The target is a transcription regulator PadR N-terminal domain-containing protein from unclassified Chloroflexota.

Target sequence: MVRRSLTIEHALLGVIQQGPLHGYQLHQQLCDPHGLGVVWRIKQAQLYAWLDKLEGDGYITSSMQPQETRPARRVYQLTAFGQRAFQEWLSTPVHAPRYMRQEFQAKLYFAQGGSPEQFARLVALQRTACQGWLADHQSQAVEEKDGHAYAWLVDQYRVGQIQAMLDWLDLCQGTLYRSQENTASQ

Starting minibinder: HLENFSPDQVDEFYYRFAKRFGADAALRLPADEDPQIAAHLAKKALETGDIEPYLSEFARAFGLDQ

The two are predicted to dock like this:
Amino acid sequence: MVRRSLTIEHALLGVIQQGPLHGYQLHQQLCDPHGLGVVWRIKQAQLYAWLDKLEGDGYITSSMQPQETRPARRVYQLTAFGQRAFQEWLSTPVHAPRYMRQEFQAKLYFAQGGSPEQFARLVALQRTACQGWLADHQSQAVEEKDGHAYAWLVDQYRVGQIQAMLDWLDLCQGTLYRSQENTASQ
Amino acid sequence: HLENFSPDQVDEFYYRFAKRFGADAALRLPADEDPQIAAHLAKKALETGDIEPYLSEFARAFGLDQ
Repeated sequence: MVRRSLTIEHALLGVIQQGPLHGYQLHQQLCDPHGLGVVWRIKQAQLYAWLDKLEGDGYITSSMQPQETRPARRVYQLTAFGQRAFQEWLSTPVHAPRYMRQEFQAKLYFAQGGSPEQFARLVALQRTACQGWLADHQSQAVEEKDGHAYAWLVDQYRVGQIQAMLDWLDLCQGTLYRSQENTASQ
Repeated sequence: HLENFSPDQVDEFYYRFAKRFGADAALRLPADEDPQIAAHLAKKALETGDIEPYLSEFARAFGLDQ
């Protein structure tokens, strides 16, 4: 069984926030190969499980939208509770390195569409968290080398991963912040 | 053969399935579930005006009607 991720649920809130959407539009946006689709693969049926959960928990509502020549279609919109949950998620850095691969990348996707201030703050908070992880591992790794070479080597792999995350965050800042700046001036 | 079919009807079929049998049942669908099965049943539901027997048929086909 694949681990169920709160990331998909929050990403759905983020997509719905952009406007009332129906199901195949939601699936297409979540799986856009030039957007969130680089982060994950989602089956259509799985989408409706998450939508049902979000609706039952009060994050979204749905209603039937009439169409002139076709049967009515179901359209989804955020509740006030859903809007608050998404904004809190978007403004919070991930708390462990393992969430940098998927969850933070999803946050970054939505942050790039928001204000330059919100984007910059998220990246700065995440950099601070990564710096803390790095400092913790470096201190512990020196101690472990003196007694346990294998454990020290494994920890050095972790140190390298965290350093790469820091370099990557700098790349994100330089690439996406400049892009937001250009879009906002237009 | 699916030329008169609307993606909105497949969307509604999956929505109704999750409501009827629960989110956990919908997540237990196999990774290789063929969406053409849902499309076929949704088309029949539209033609007959009654979705319930086709939701039940879908659940039984995947052992999800517990």

Every structure and effect on binding described here is a computed estimate, and none has been measured.

## Variant 1: Asp11Phe/Ala23Trp

Predicted binding after Asp11Phe/Ala23Trp deteriorates sharply, and the binder cannot be placed reliably. In the starting design, Asp11 in helix 1 hydrogen-bonds to the target's Gln44, Tyr48 and Tyr24 backbone, which a phenyl ring cannot do. Tryptophan may also crowd the spot where Ala23, in helix 2, meets the target's Ala49. The starting design remains the current lead.

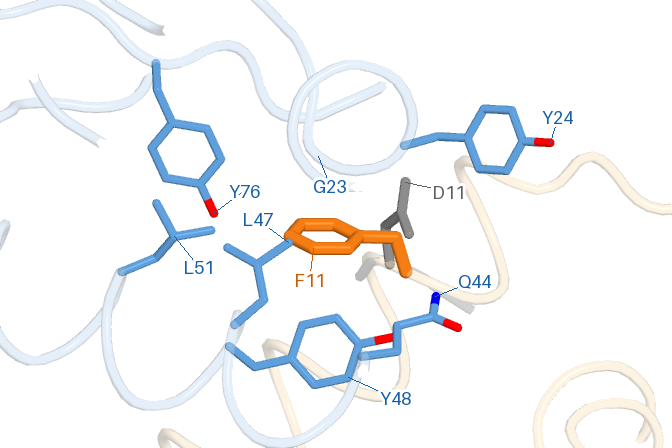
Asp11Phe near the target's Gly23, Tyr24, Gln44 and Tyr48, with the old side chain gray, the new one orange and target residues blue. Only one of the repeated predictions is pictured each time, with dashes for its possible hydrogen bonds; a bond that most other predictions lack is treated as absent in the text.

## Variant 2: Tyr15Val/Leu46Gln

The sequence containing Tyr15Val/Leu46Gln is predicted to bind more loosely, with no dependable pose. Tyr15 in helix 1 lies against the target's Tyr48, Glu55, Arg74 and Tyr76, hydrogen-bonding to Glu55 and Arg74. Valine has neither that reach nor a hydroxyl. The binder's Leu46, in helix 3, only grazes the target's Pro71, so I suspect the tyrosine matters more.

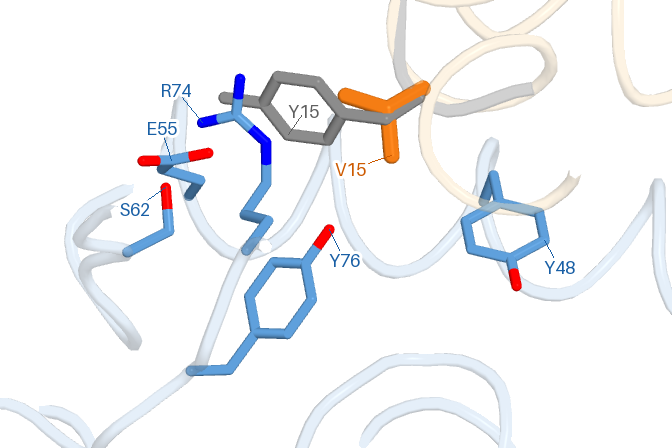
Tyr15Val beside the target's Tyr48, Glu55, Arg74 and Tyr76.

## Variant 3: Asp8Leu/Leu27Ile

After Asp8Leu/Leu27Ile, the binder is expected to lose much of its affinity, and its position becomes uncertain. Asp8 in helix 1 hydrogen-bonds to the target's Gln67 and rests against Arg73, polar surroundings that offer leucine little. In helix 2, isoleucine's branch near the backbone may spoil the fit Leu27 has with the target's Gln46 and Ala49. Either could be responsible.

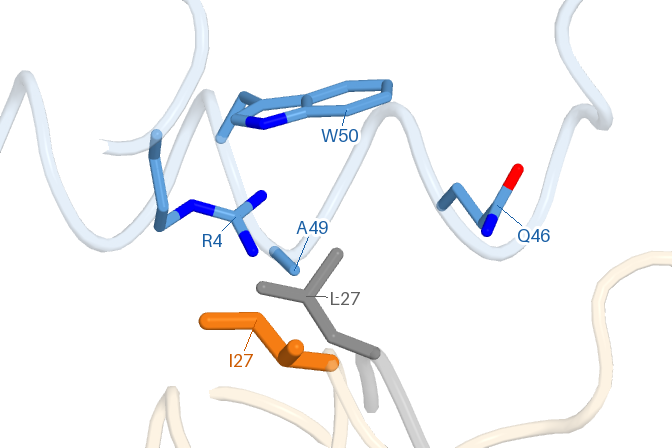
Leu27Ile near the target's Gln46, Ala49 and Trp50.

## Variant 4: Tyr14His/Lys19Asn

Modelled binding after Tyr14His/Lys19Asn is far weaker, and no convincing complex emerges. Both positions are in helix 1. Tyr14 covers the target's Gln44, Ala45 and Tyr48, while Lys19 forms salt bridges with its Asp52 and Glu55. Histidine offers a smaller, more polar ring and asparagine has no charge, so both patches probably suffer.

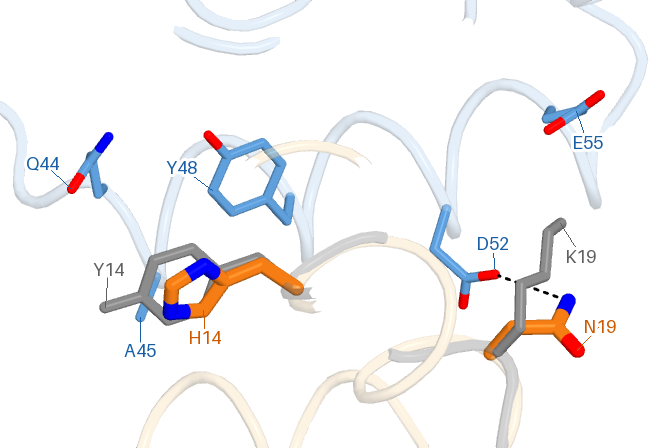
Tyr14His/Lys19Asn with the target's Gln44, Ala45, Tyr48, Asp52 and Glu55.

## Variant 5: Asp8Asn/Tyr15Gln

The sequence containing Asp8Asn/Tyr15Gln is predicted to bind much more loosely and has no trustworthy placement. Asparagine keeps the shape of Asp8 but gives up a negative charge beside the target's Arg73. Glutamine can hydrogen-bond, yet lacks the flat face Tyr15 presents to the target's Tyr48 and Arg74. Polarity alone seems insufficient at one or both sites.

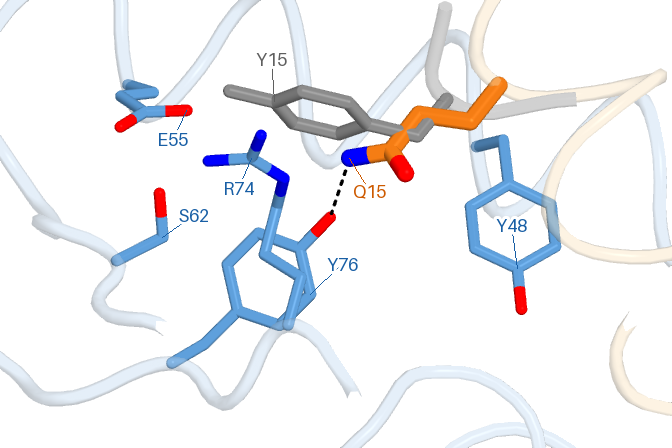
Tyr15Gln among the target's Tyr48, Glu55, Arg74 and Tyr76.

## Variant 6: Tyr15Phe/Ala18Gly

Tyr15Phe/Ala18Gly brings a computed loss in affinity and leaves the binding mode unresolved. Phenylalanine retains the ring but drops the hydroxyl, the likely source of the hydrogen bonds to the target's Glu55 and Arg74. Glycine removes the methyl that touches the target's Asp52 and tends to loosen a helix, so this is no clean test of the hydroxyl.

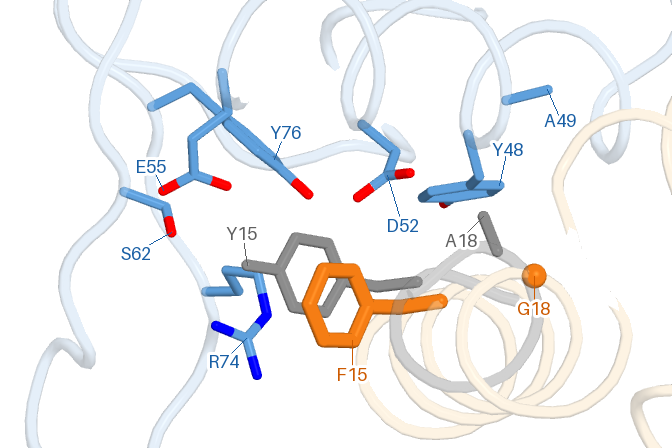
Tyr15Phe/Ala18Gly near the target's Tyr48, Asp52, Glu55 and Arg74.

## Variant 7: Gln9Met/Tyr15Arg

Predicted binding after Gln9Met/Tyr15Arg falls steeply, again without a reliable pose. Gln9 in helix 1 merely brushes the target's Pro71, so has little contact to lose. Arginine at 15 might pair with the target's Glu55, but it sacrifices the aromatic ring and brings a positive charge close to the target's Arg74, probably a poor exchange.

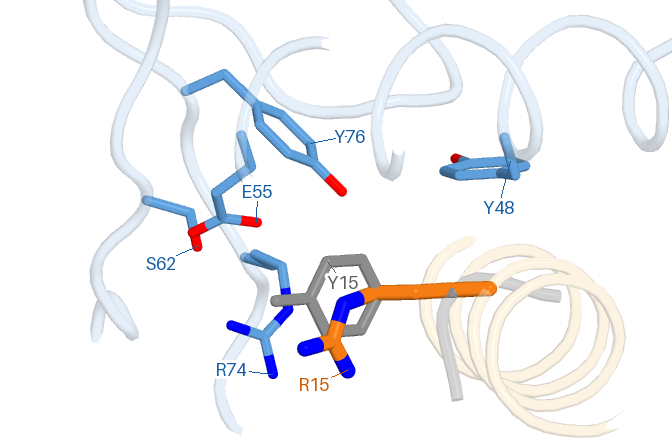
Tyr15Arg beside the target's Tyr48, Glu55 and Arg74.

## Variant 8: Phe13Leu/Ala18Thr

The sequence containing Phe13Leu/Ala18Thr is expected to bind more loosely, and its placement is doubtful. Phe13 makes no steady target contact, so any effect there may act through the binder's own fold. Threonine puts a polar group that sits poorly in helices where Ala18 meets the target's Asp52. The contacts cannot tell these possibilities apart.

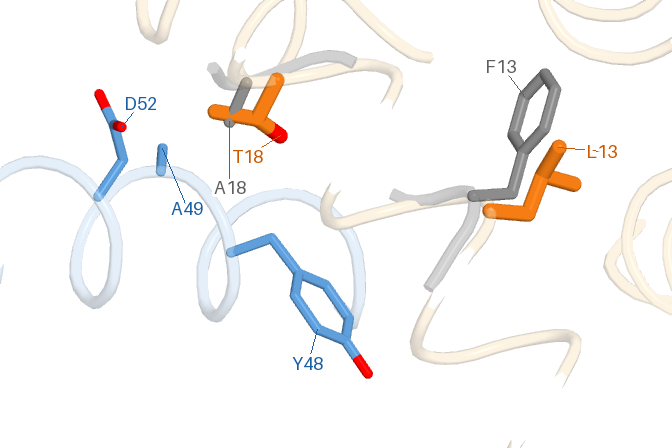
Phe13Leu/Ala18Thr, shown with the target's Tyr48, Ala49 and Asp52.

## Variant 9: Gln9Arg/Asp11Phe

After Gln9Arg/Asp11Phe, the binder shows a large predicted loss in affinity and no settled position on the target. Gln9 is peripheral, whereas Asp11 is tucked against the target's Gly23, Tyr24 and Tyr48. Asp11Phe has now accompanied a large loss with two different partners, suggesting that this site needs a compact hydrogen-bond acceptor.

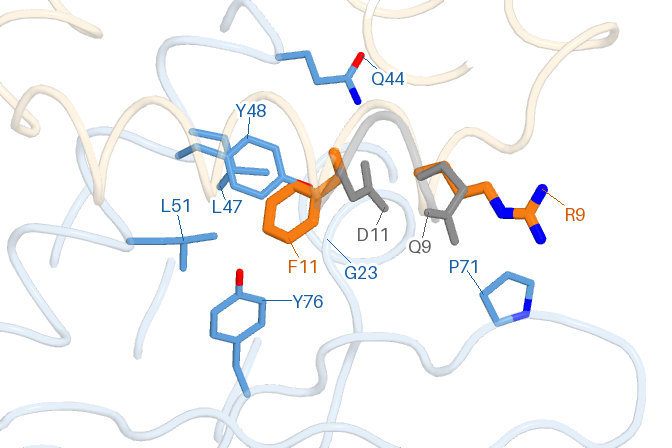
Gln9Arg/Asp11Phe laid onto the earlier design's pose, near the target's Gly23, Gln44, Tyr48 and Pro71.

## Variant 10: Tyr14Lys/Lys19Pro

Computed binding after Tyr14Lys/Lys19Pro deteriorates greatly, and the complex is poorly defined. A flexible lysine is unlikely to replace the ring of Tyr14 against the target's Ala45 and Tyr48. Proline cannot form the salt bridges to the target's Asp52 and Glu55, and may distort helix 1. The starting design is still the current lead.

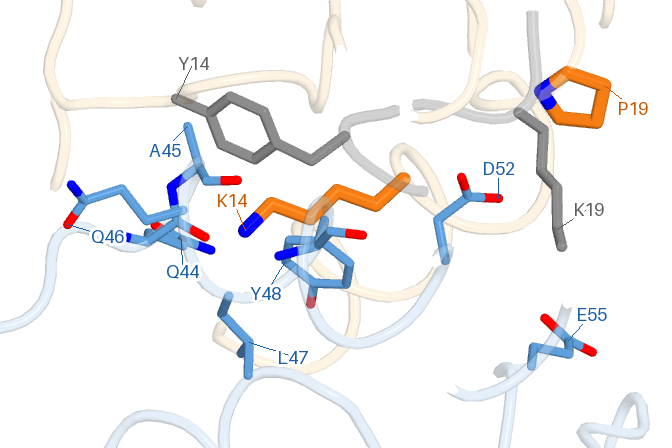
Tyr14Lys/Lys19Pro laid onto the earlier design's pose, with the target's Gln44, Ala45, Tyr48, Asp52 and Glu55.

## Variant 11: Ala23Pro/Leu46Thr

The sequence containing Ala23Pro/Leu46Thr is predicted to bind about as tightly as the current lead. Proline touches the target's Ala49 as alanine does, so a compact residue seems sufficient here. Threonine loses the glancing contact with the target's Pro71 at no evident cost. Neither mutation is carried forward.

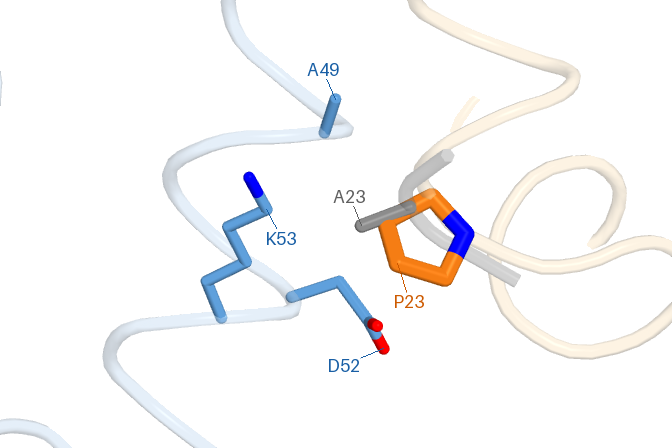
Ala23Pro near the target's Ala49, Asp52 and Lys53.

## Variant 12: Asp34Ser/Gln36Glu

After Asp34Ser/Gln36Glu, the binder is expected to gain affinity, and this variant becomes the current lead. Neither loop position 34 nor position 36 in helix 3 touches the target steadily, before or after. Elsewhere, Lys19 loses its packing against the target's Asp52. The contacts do not explain the gain, though an effect on the binder's own conformation is possible.

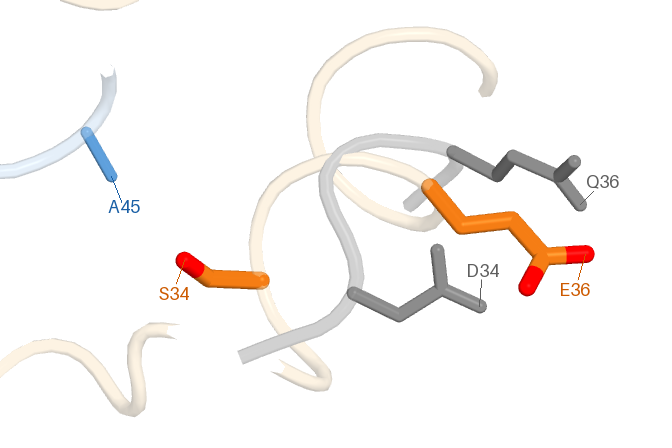
Asp34Ser/Gln36Glu with the target's Ala45, the old binder laid onto the new pose.

## Variant 13: Ala18Ile/Leu27Phe

Predicted binding after Ala18Ile/Leu27Phe improves, and both mutations join the current lead. Where Ala18 reaches only the target's Asp52, isoleucine also meets Tyr48 and Ala49. Phe27 keeps the contacts with the target's Gln46 and Ala49 and adds Trp50. Both plausibly bury more of the same target helix. Isoleucine supplies nonpolar bulk at 18 that glycine and threonine lack, while at 27 a ring may reach further than either leucine or isoleucine.

Elsewhere, Asp11 gains a hydrogen bond to the target's His22, and Ala26 now touches its Ala45. Tyr15 lets go of the target's Glu55 and Ser62, so those contacts appear dispensable in this setting.

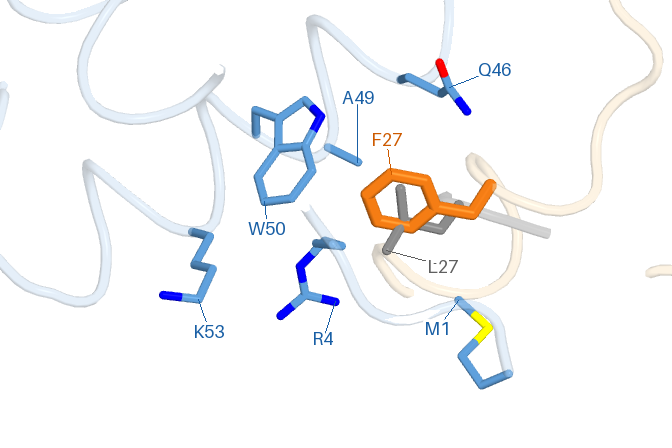
Leu27Phe beside the target's Gln46, Ala49 and Trp50.

## Variant 14: Ala31Leu/Ser34Asp

The sequence containing Ala31Leu/Ser34Asp is modelled to bind more loosely, and the current lead stands. Ala31, in a loop, sits against the target's Lys43, which the larger leucine only skims. The restored Asp34 still makes no steady contact. Asp8 gains salt bridges to the target's Arg70 and Arg73, but Asp11 loses its hydrogen bond to the target's Gly23 backbone and its packing against Tyr24. The loss could reflect a poorer loop fit, the reversal at 34, or both.

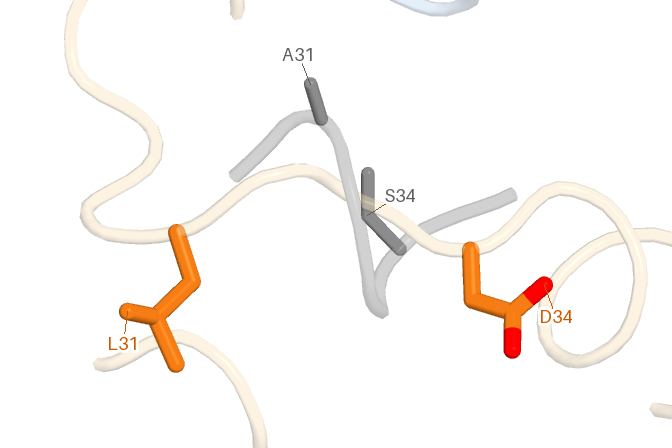
Ala31Leu/Ser34Asp with the old binder laid onto the new pose, and no target residue close enough to draw.

## Variant 15: Val10Phe/Ala26Leu

Val10Phe/Ala26Leu gives a predicted gain in affinity, and both mutations are kept. Val10 in helix 1 scarcely reaches the target's Gln44 and Tyr48, whereas phenylalanine settles against Tyr24 and Gln44. In helix 2, Leu26 extends alanine's contact with the target's Ala45 to Ala49. Both probably fill underused space, though their contributions cannot be separated.

The binder's Phe5 also comes against the target's Tyr24, and Asp8 forms a salt bridge with Arg73. Meanwhile, Glu12 loses its salt bridge to the target's Arg74, Asp11 its packing against Tyr24, and Tyr14 its contact with Gln44.

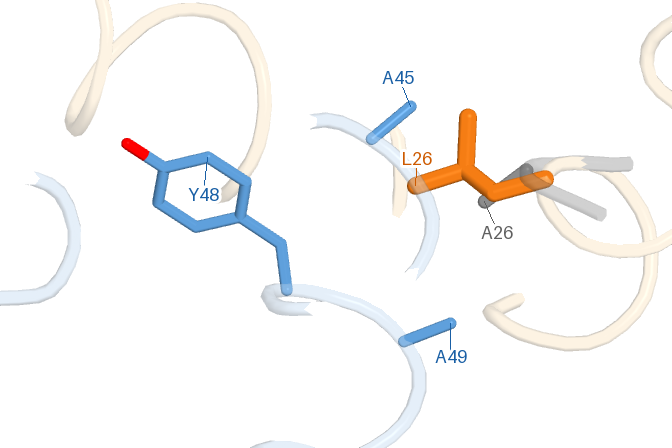
Ala26Leu near the target's Ala45, Tyr48 and Ala49.

## The best design

The best design carries Val10Phe/Ala18Ile/Ala26Leu/Leu27Phe/Asp34Ser/Gln36Glu. It is predicted to bind far better than the start, with a confidently modelled interface.

Final sequence: HLENFSPDQFDEFYYRFIKRFGADALFRLPADESPEIAAHLAKKALETGDIEPYLSEFARAFGLDQ

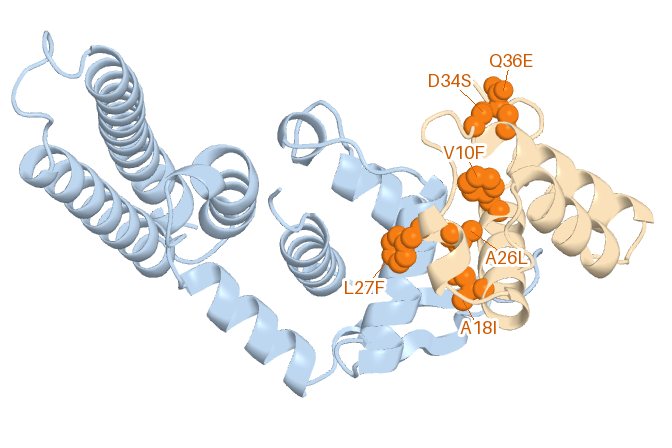
The final complex, with the target pale blue, the binder pale orange and side chains that differ from the start as orange spheres.

## What this target wants

The predictions favor a polar anchor bordered by close nonpolar packing. The binder's Asp11 is the apparent anchor, hydrogen-bonding to the target's His22 and Tyr48 and the backbone of Gly23 and Tyr24. Nearby, the binder's Phe5, Pro7 and Phe10 cover the target's Tyr24. The target helix from Gln44 to Asp52 suits aromatic side chains at binder positions 14 and 27, sizeable aliphatic ones at 18 and 26, and a compact residue at 23.

Around this patch, the predictions favor complementary charges: the binder's Asp8 against the target's Arg70 and Arg73, Lys19 against Asp52, and Glu33 against Lys43, which also hydrogen-bonds to the binder's backbone at 31 and 33. Tyrosine is best kept at 15, against the target's Arg74, since every variant replacing it fares worse. Ser34 and Glu36 are favored together, for reasons the contacts do not reveal.

The changes to avoid are a bulky hydrophobe at 11, loss of the rings at 14 and 15, loss of charge at 8 or 19, glycine or threonine at 18, isoleucine at 27, and probably extra bulk at 23 or 31. Because every mutation is tested in a pair, each of these preferences remains an inference.